Side-chain changes in a minibinder against a fungal polysaccharide biosynthesis domain-containing protein

The starting design was a 68-residue minibinder that laid two helices and a short tail against its target, a polysaccharide biosynthesis domain-containing protein from Kickxellomycotina. All structures and binding effects described here were computed rather than measured.

Target sequence: MLPTAEETANLQEIEMQWAVKAMTHAEVYMGILKAKPAKNIKLTQMDEDIYVDFRTEFPTLNIKNLNELEDFKSEAAKKKWRDFVAKYENYITDYNFGSLVRINSDEEYTEKNSMFVLRIQFLCIEIARLKEGYNNGFYEPSN

Starting binder sequence: DKKKKEKSKVKKERKLLKKMFKLFKKIRKLMAKEERGDFDKDDKKKLKDLMEEMKENSSDLLKILLED

Co-folded model of the target and the binder:
Amino acid sequence: MLPTAEETANLQEIEMQWAVKAMTHAEVYMGILKAKPAKNIKLTQMDEDIYVDFRTEFPTLNIKNLNELEDFKSEAAKKKWRDFVAKYENYITDYNFGSLVRINSDEEYTEKNSMFVLRIQFLCIEIARLKEGYNNGFYEPSN
Amino acid sequence: DKKKKEKSKVKKERKLLKKMFKLFKKIRKLMAKEERGDFDKDDKKKLKDLMEEMKENSSDLLKILLED
Repeated sequence: MLPTAEETANLQEIEMQWAVKAMTHAEVYMGILKAKPAKNIKLTQMDEDIYVDFRTEFPTLNIKNLNELEDFKSEAAKKKWRDFVAKYENYITDYNFGSLVRINSDEEYTEKNSMFVLRIQFLCIEIARLKEGYNNGFYEPSN
Repeated sequence: DKKKKEKSKVKKERKLLKKMFKLFKKIRKLMAKEERGDFDKDDKKKLKDLMEEMKENSSDLLKILLED
């Protein structure tokens, strides 16, 4: 039993919503991009499988600078993603959970440079960005 | 018509996202106060209200994200 909100000034009682988790994760992820070379970053145990499958199905999708409507939100894009996403429901925990993805890979998360996508979509885009070199510019090697 | 409907949804998503970023900034500030041990009953009440507002906005956004 967690204490009531009236009895303590403690965040443990407050339900952490998916949106707050996703936005917090985005901040943590940006920190990781700055702390480690992109080649040393793994997002899942299935990164290679996800990458190959993604580029097989989306060979020309421009991950450097996403087109929100054309790549994700049009009816055609949604159908293609729906078929792709369904393959991962048994393999990726919270595959259909919301995540923030940056629109322009050269920029950080801002209101204008972010959109919510499904977790598997985030994984596809960011794994590909890591492997294709679009995240390399954030790494800030210490001394 | 179909493209107009798609563009309208994107605009709705952008509006919700803008509000959620503003809410998140306030929420993060209060969470930092709690981590510092500088978190009273007024702060907890504010955080609860902000989380409810975020819940409303994020629920609307999630519906749009999951539509076919």

The binder's first helix ran from the charged surface around target Glu68 and Glu75, past Phe116, to Met23 and Glu27. Its second helix lay against target Val20 and Trp18. Each candidate was compared with the parent sequence, the best design up to that point. Residues below belong to the binder unless identified as the target's.

The first candidate was F24V+S58V+L62I. Phe24 had rested on target Met23, Thr24 and Glu27, and Ser58 and Leu62 on target Trp18. The binder's predicted hold was far weaker, and the parent was kept. Val24 reached only target Val20 and Met23, Val58 added target Ala19, and Ile62 exchanged target Trp18 for Phe116. Losing the ring's reach probably hurt, although the changes were not separated.

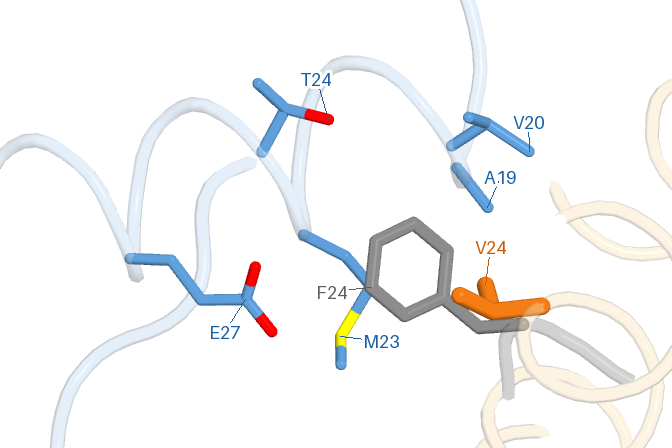
F24V beside target Ala19, Val20, Met23, Thr24 and Glu27, with the old side chain gray, the new one orange and target residues blue. Throughout, dashed lines are the polar contacts of just the one model drawn; the description keeps to bonds found in a majority of the models.

K7R+F24Y+L62H replaced Lys7, which lay on target Leu69, along with the same Phe24 and Leu62. Predicted engagement improved, and this became the parent sequence. Tyr24 kept ring contact with target Met23 and hydrogen-bonded to Thr24 and Glu27. His62 stayed on target Trp18 and hydrogen-bonded to the backbone of Asn96, while Arg7 only grazed target Leu69. Rings bearing polar groups plausibly suited these partly polar sites, though neither can be credited alone.

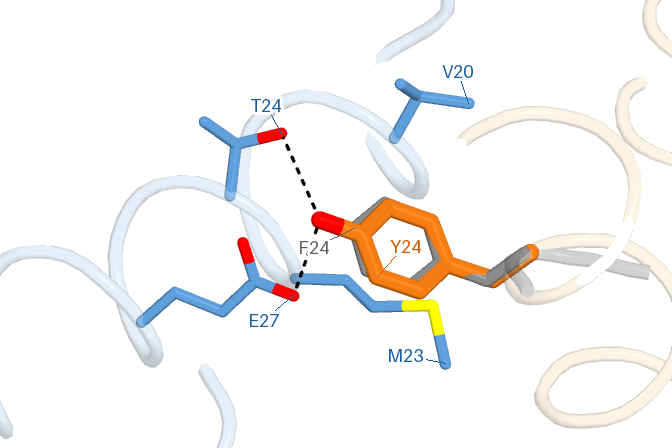
F24Y with target Val20, Met23, Thr24 and Glu27.

In R14L+L17F+L61N, the outgoing Arg14 had formed a salt bridge with target Glu68 and hydrogen bonds to the backbone of Glu111 and Ser114. Leu17 had touched target Ser114 and Phe116, and Leu61 target Phe116. The variant ranked far lower for predicted binding and was dropped. It could not be placed reliably on the target, so its contacts are unknown. Lost charge, added bulk and a polar group beside an aromatic ring could each have contributed.

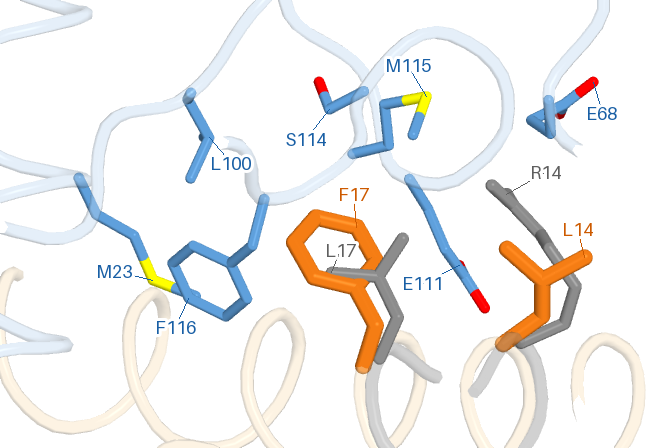
L17F and R14L with target Met23, Glu68, Leu100, Glu111, Ser114, Met115 and Phe116.

E13S removed a glutamate that paired with target Lys73 but also sat near the like-charged target Glu68. This form was predicted to grip more tightly and became the parent. Ser13 made little contact with either residue, and Lys2 gained a salt bridge to target Glu75. Relief of repulsion apparently outweighed the lost ion pair.

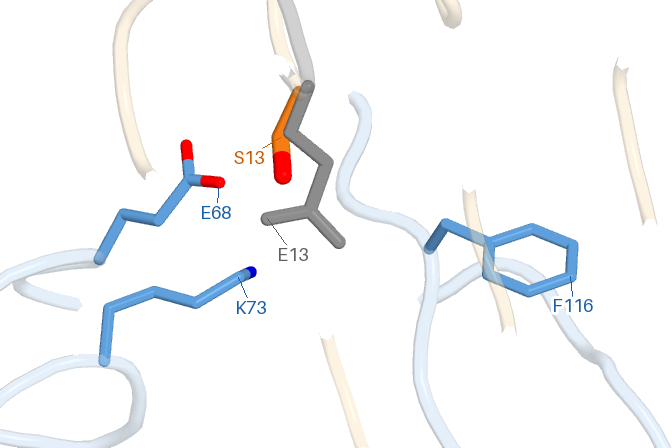
E13S with target Glu68, Lys73 and Phe116.

E6N replaced another glutamate, which touched target Ser74 and hydrogen-bonded to the backbone of Glu75, close to that residue's negative charge. The model left affinity about where it was, and the parent stood. Asn6 hydrogen-bonded to target Lys73, Glu75 and Lys78, but the Lys2 salt bridge and a backbone bond from Ile64 to target Lys78 disappeared. Gains and losses may have cancelled.

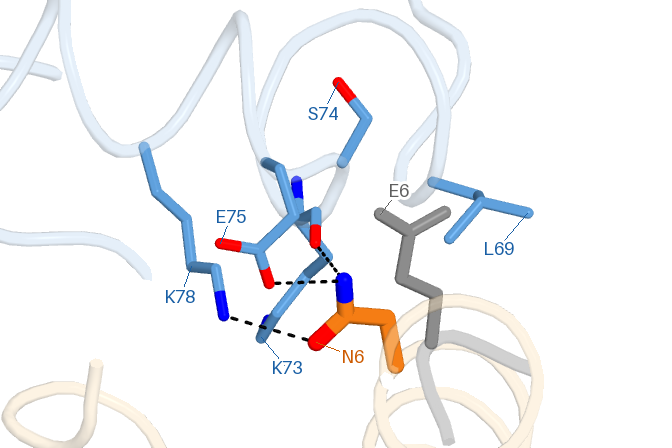
E6N with target Leu69, Lys73, Ser74, Glu75 and Lys78.

R28K altered an arginine paired with target Glu27. The computed hold was essentially unchanged, and the change was not kept. Lys28 formed the same salt bridge, suggesting that either positive side chain would serve.

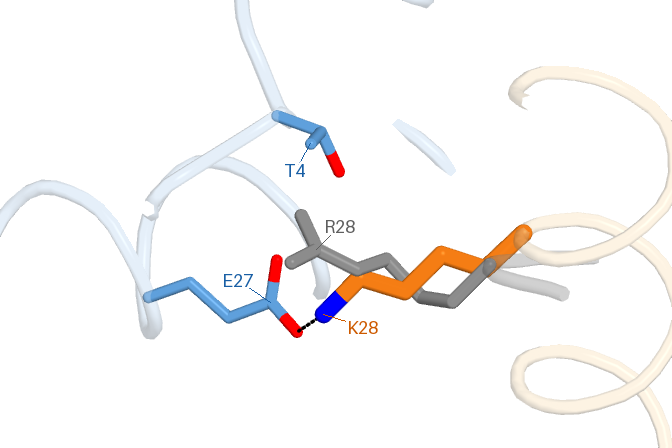
R28K with target Thr4 and Glu27.

L17V+M51V shortened Leu17, which now touched only target Ser114, and Met51, which lay on target Gln17 and Val20. Modelled engagement improved, and both changes entered the parent. Val17 retained its contact, Val51 met target Ile14 and Gln17, and Phe21 additionally reached target Tyr109. Smaller hydrophobic side chains may have let the helices settle better, but their separate contributions are unknown.

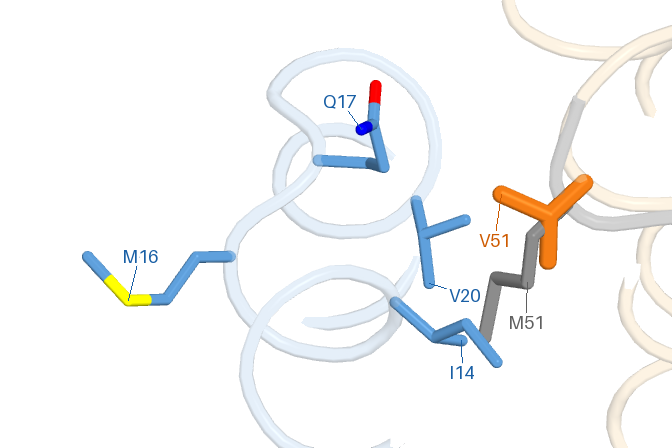
M51V with target Ile14, Met16, Gln17 and Val20.

E6N+L66Y revisited Glu6, then against target Leu69, Ser74 and Glu75, and replaced Leu66, which rested on target Leu118. The variant ranked about equally for predicted binding and was set aside. Asn6 repeated its earlier exchange of polar contacts. Tyr66 stayed on target Leu118, so the larger ring seemed to find no additional partner.

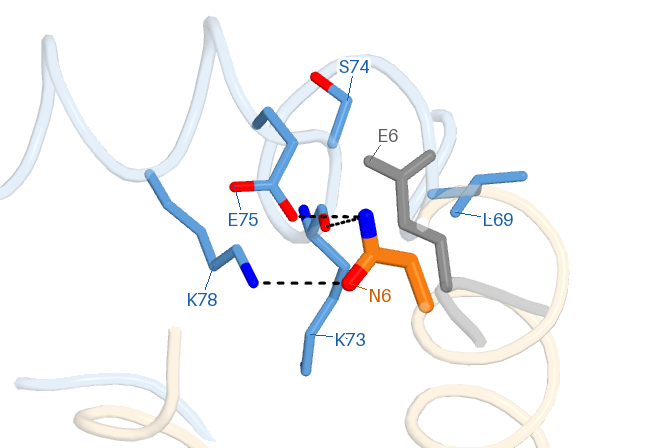
E6N with target Leu69, Lys73, Ser74, Glu75 and Lys78.

V10E+R14K changed the valine nestled among target Glu68, Leu69 and Lys73, and the arginine paired with target Glu68. This form was expected to grip less tightly and was discarded. Lys14 preserved the salt bridge, whereas Glu10 lost target Lys73 and brought a negative charge beside Glu68. Repulsion is a likely cause, consistent with E13S, although lysine may also have been an imperfect substitute.

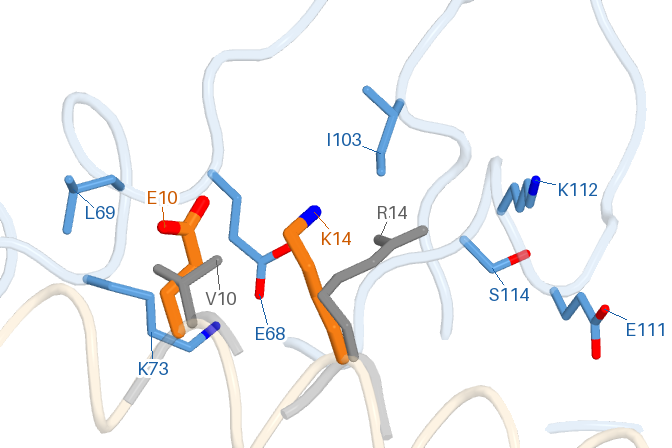
V10E and R14K with target Glu68, Leu69, Lys73, Ile103, Glu111, Lys112 and Ser114.

R14E+L61W acted on the same arginine and on Leu61, the neighbor of target Phe116. The model put affinity far lower than before, and the parent was retained. Glu14 faced target Glu68 with a like charge, Trp61 touched target Gly98 and Phe116, and the binder shifted position. Charge reversal probably contributed, and the bulky tryptophan may have too.

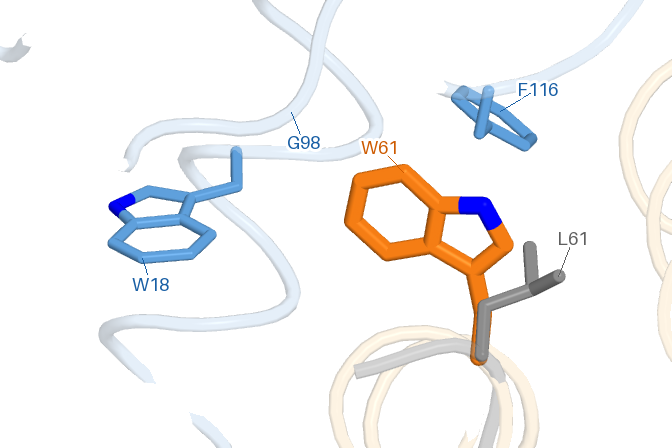
L61W with target Trp18, Gly98 and Phe116, the old binder laid onto the new pose.

K3R replaced a lysine paired with target Glu70. The predicted hold was much the same, so the parent stood. Arg3 kept the salt bridge, apparently doing the same job.

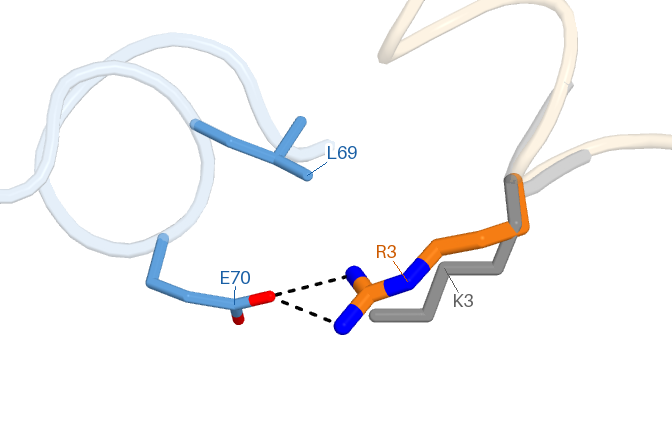
K3R with target Leu69 and Glu70.

L66E+D68P changed Leu66, on target Leu118, and the terminal Asp68, paired with target Arg82. Computed engagement was comparable to the parent's, and neither change was kept. Both contacts vanished, and the new residues merely brushed target Lys78. This end of the binder therefore seemed to contribute little.

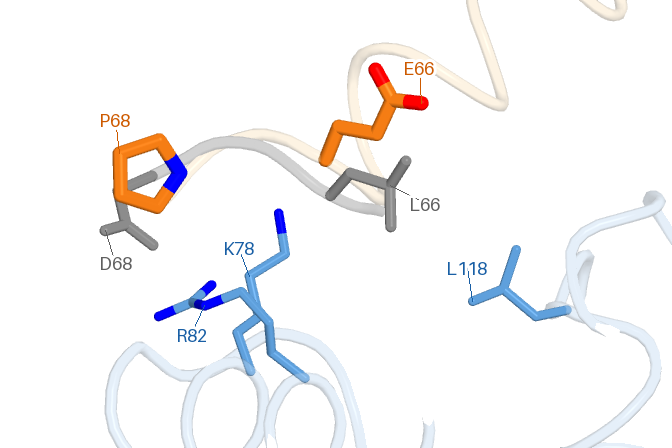
L66E and D68P with target Lys78, Arg82 and Leu118.

In K2R+R7P+L61A, the outgoing Lys2 had paired with target Glu75, Arg7 had grazed target Leu69, and Leu61 had lain on target Phe116. The variant ranked lower for predicted binding and was dropped. Arg2 and Pro7 had no stable partners, Ala61 still touched target Phe116, and Met20, Ile64 and Leu66 each lost a contact. Proline may have disturbed the helix, and alanine offered less hydrophobic surface.

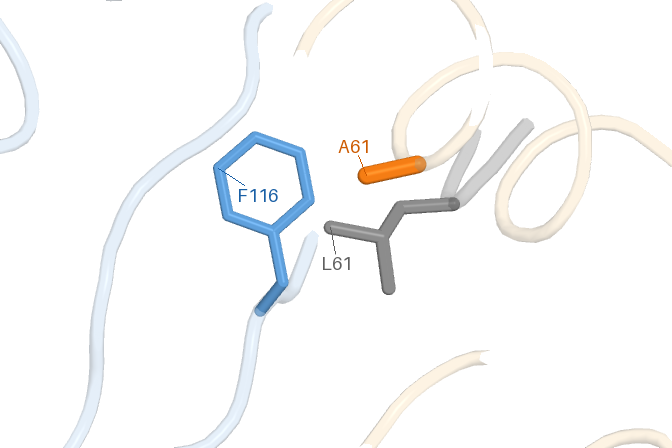
L61A with target Phe116.

M31F replaced a methionine in marginal contact with target Glu15. This form was predicted to grip about as tightly and was not adopted. Phe31 lay against target Glu15 and Val20, but the added contact brought no evident gain, for reasons the structure did not reveal.

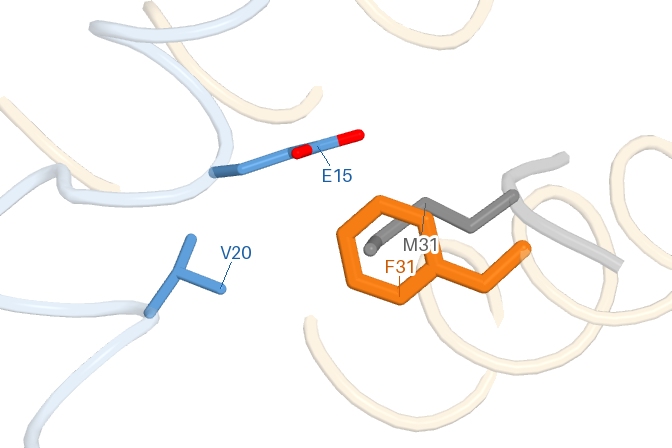
M31F with target Glu15 and Val20.

F21I+L47Y changed Phe21, surrounded by target Met23, Leu100, Tyr109, Thr110, Glu111 and Ser114, and Leu47, which touched target Ile14. The model suggested lower affinity, and the parent was kept. Ile21 retained only target Met23 and Glu111. Tyr47 kept target Ile14 and hydrogen-bonded to the backbone of Asn10 and Leu11, while His62 lost its bond to target Asn96. Underfilling the pocket around position 21 probably outweighed the new bonds.

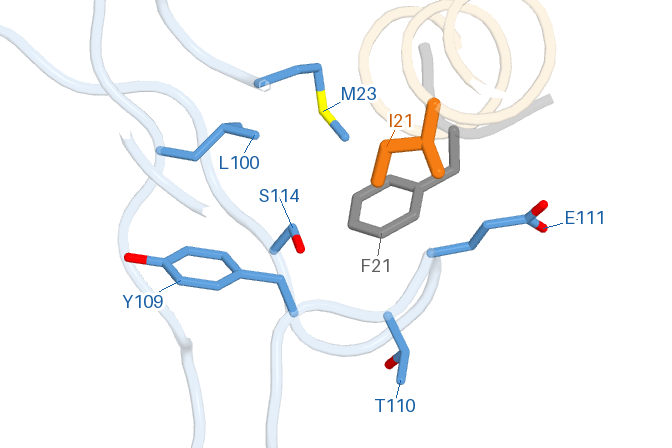
F21I with target Met23, Leu100, Tyr109, Thr110, Glu111 and Ser114.

K3R+R28K combined two earlier changes, at Lys3, paired with target Glu70, and Arg28, by now only loosely touching target Glu27. The predicted hold was about unchanged, and the parent stood. Lys28 formed a salt bridge with target Glu27, while Arg3 had no lasting partner. These peripheral ion pairs appeared to come and go with little consequence.

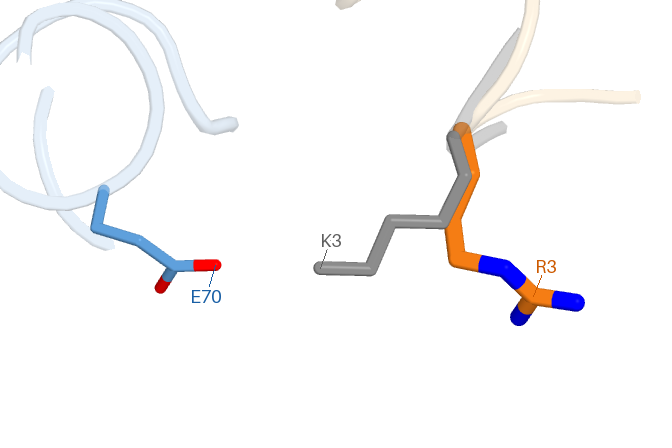
K3R with target Glu70.

S58I enlarged a serine lying against target Trp18 and Ala19. Modelled engagement was comparable, and the change was not kept. Ile58 only skimmed target Ala19 and Phe116, while Ile27, Met31 and Leu47 gained contacts elsewhere. This tolerance of a branched side chain hints that S58V was not the main liability in the first candidate.

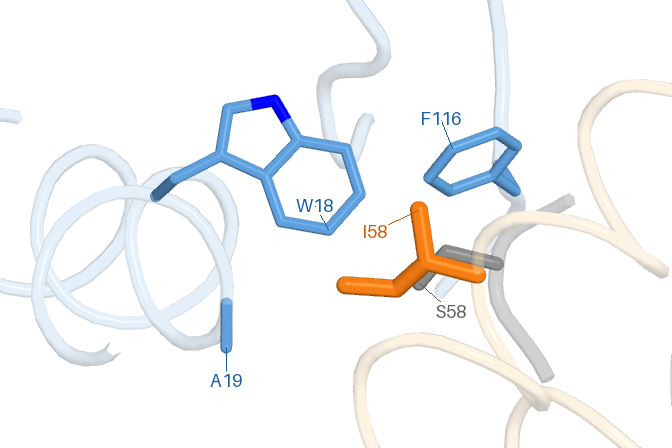
S58I with target Trp18, Ala19 and Phe116.

The best design overall carried K7R+E13S+L17V+F24Y+M51V+L62H. It ranked far above the starting design for predicted binding, and its interface was modelled with confidence.

Final binder sequence: DKKKKERSKVKKSRKLVKKMFKLYKKIRKLMAKEERGDFDKDDKKKLKDLVEEMKENSSDLHKILLED

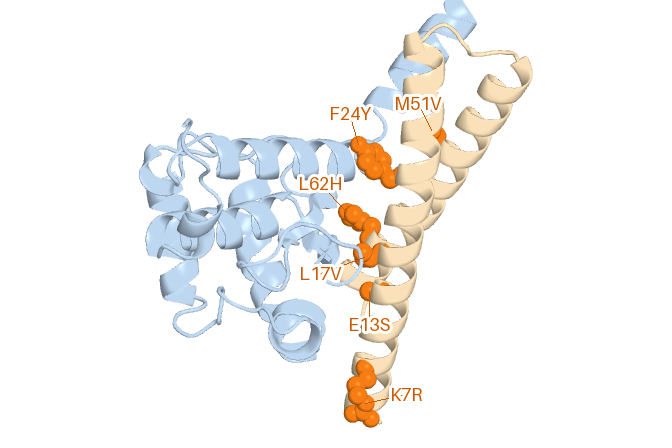
The final complex, with the target pale blue, the binder pale orange and side chains that differ from the start as orange spheres.

The predictions favored a hydrophobic center bordered by polar contacts. This meant phenylalanine at binder position 21, in the pocket between target Met23, Leu100 and Tyr109, and leucine at 61, against target Phe116. Tyrosine at 24 and histidine at 62 combined packing with hydrogen bonds to target Glu27 and Asn96, and compact valines suited 17 and 51. Near target Glu68, the preferred arrangement was arginine at 14, valine at 10 and a small neutral residue at 13. Binder positions 3, 6, 28, 31, 58, 66 and 68 tolerated the substitutions tried without gain.

The predictions disfavored negative charge near target Glu68, loss of the rings at 21 and 24, replacement of Arg14 or Leu61, and proline within the first helix. Apart from E13S, these preferences and aversions rested on changes made in combination, so the role of each individual side chain remains an inference.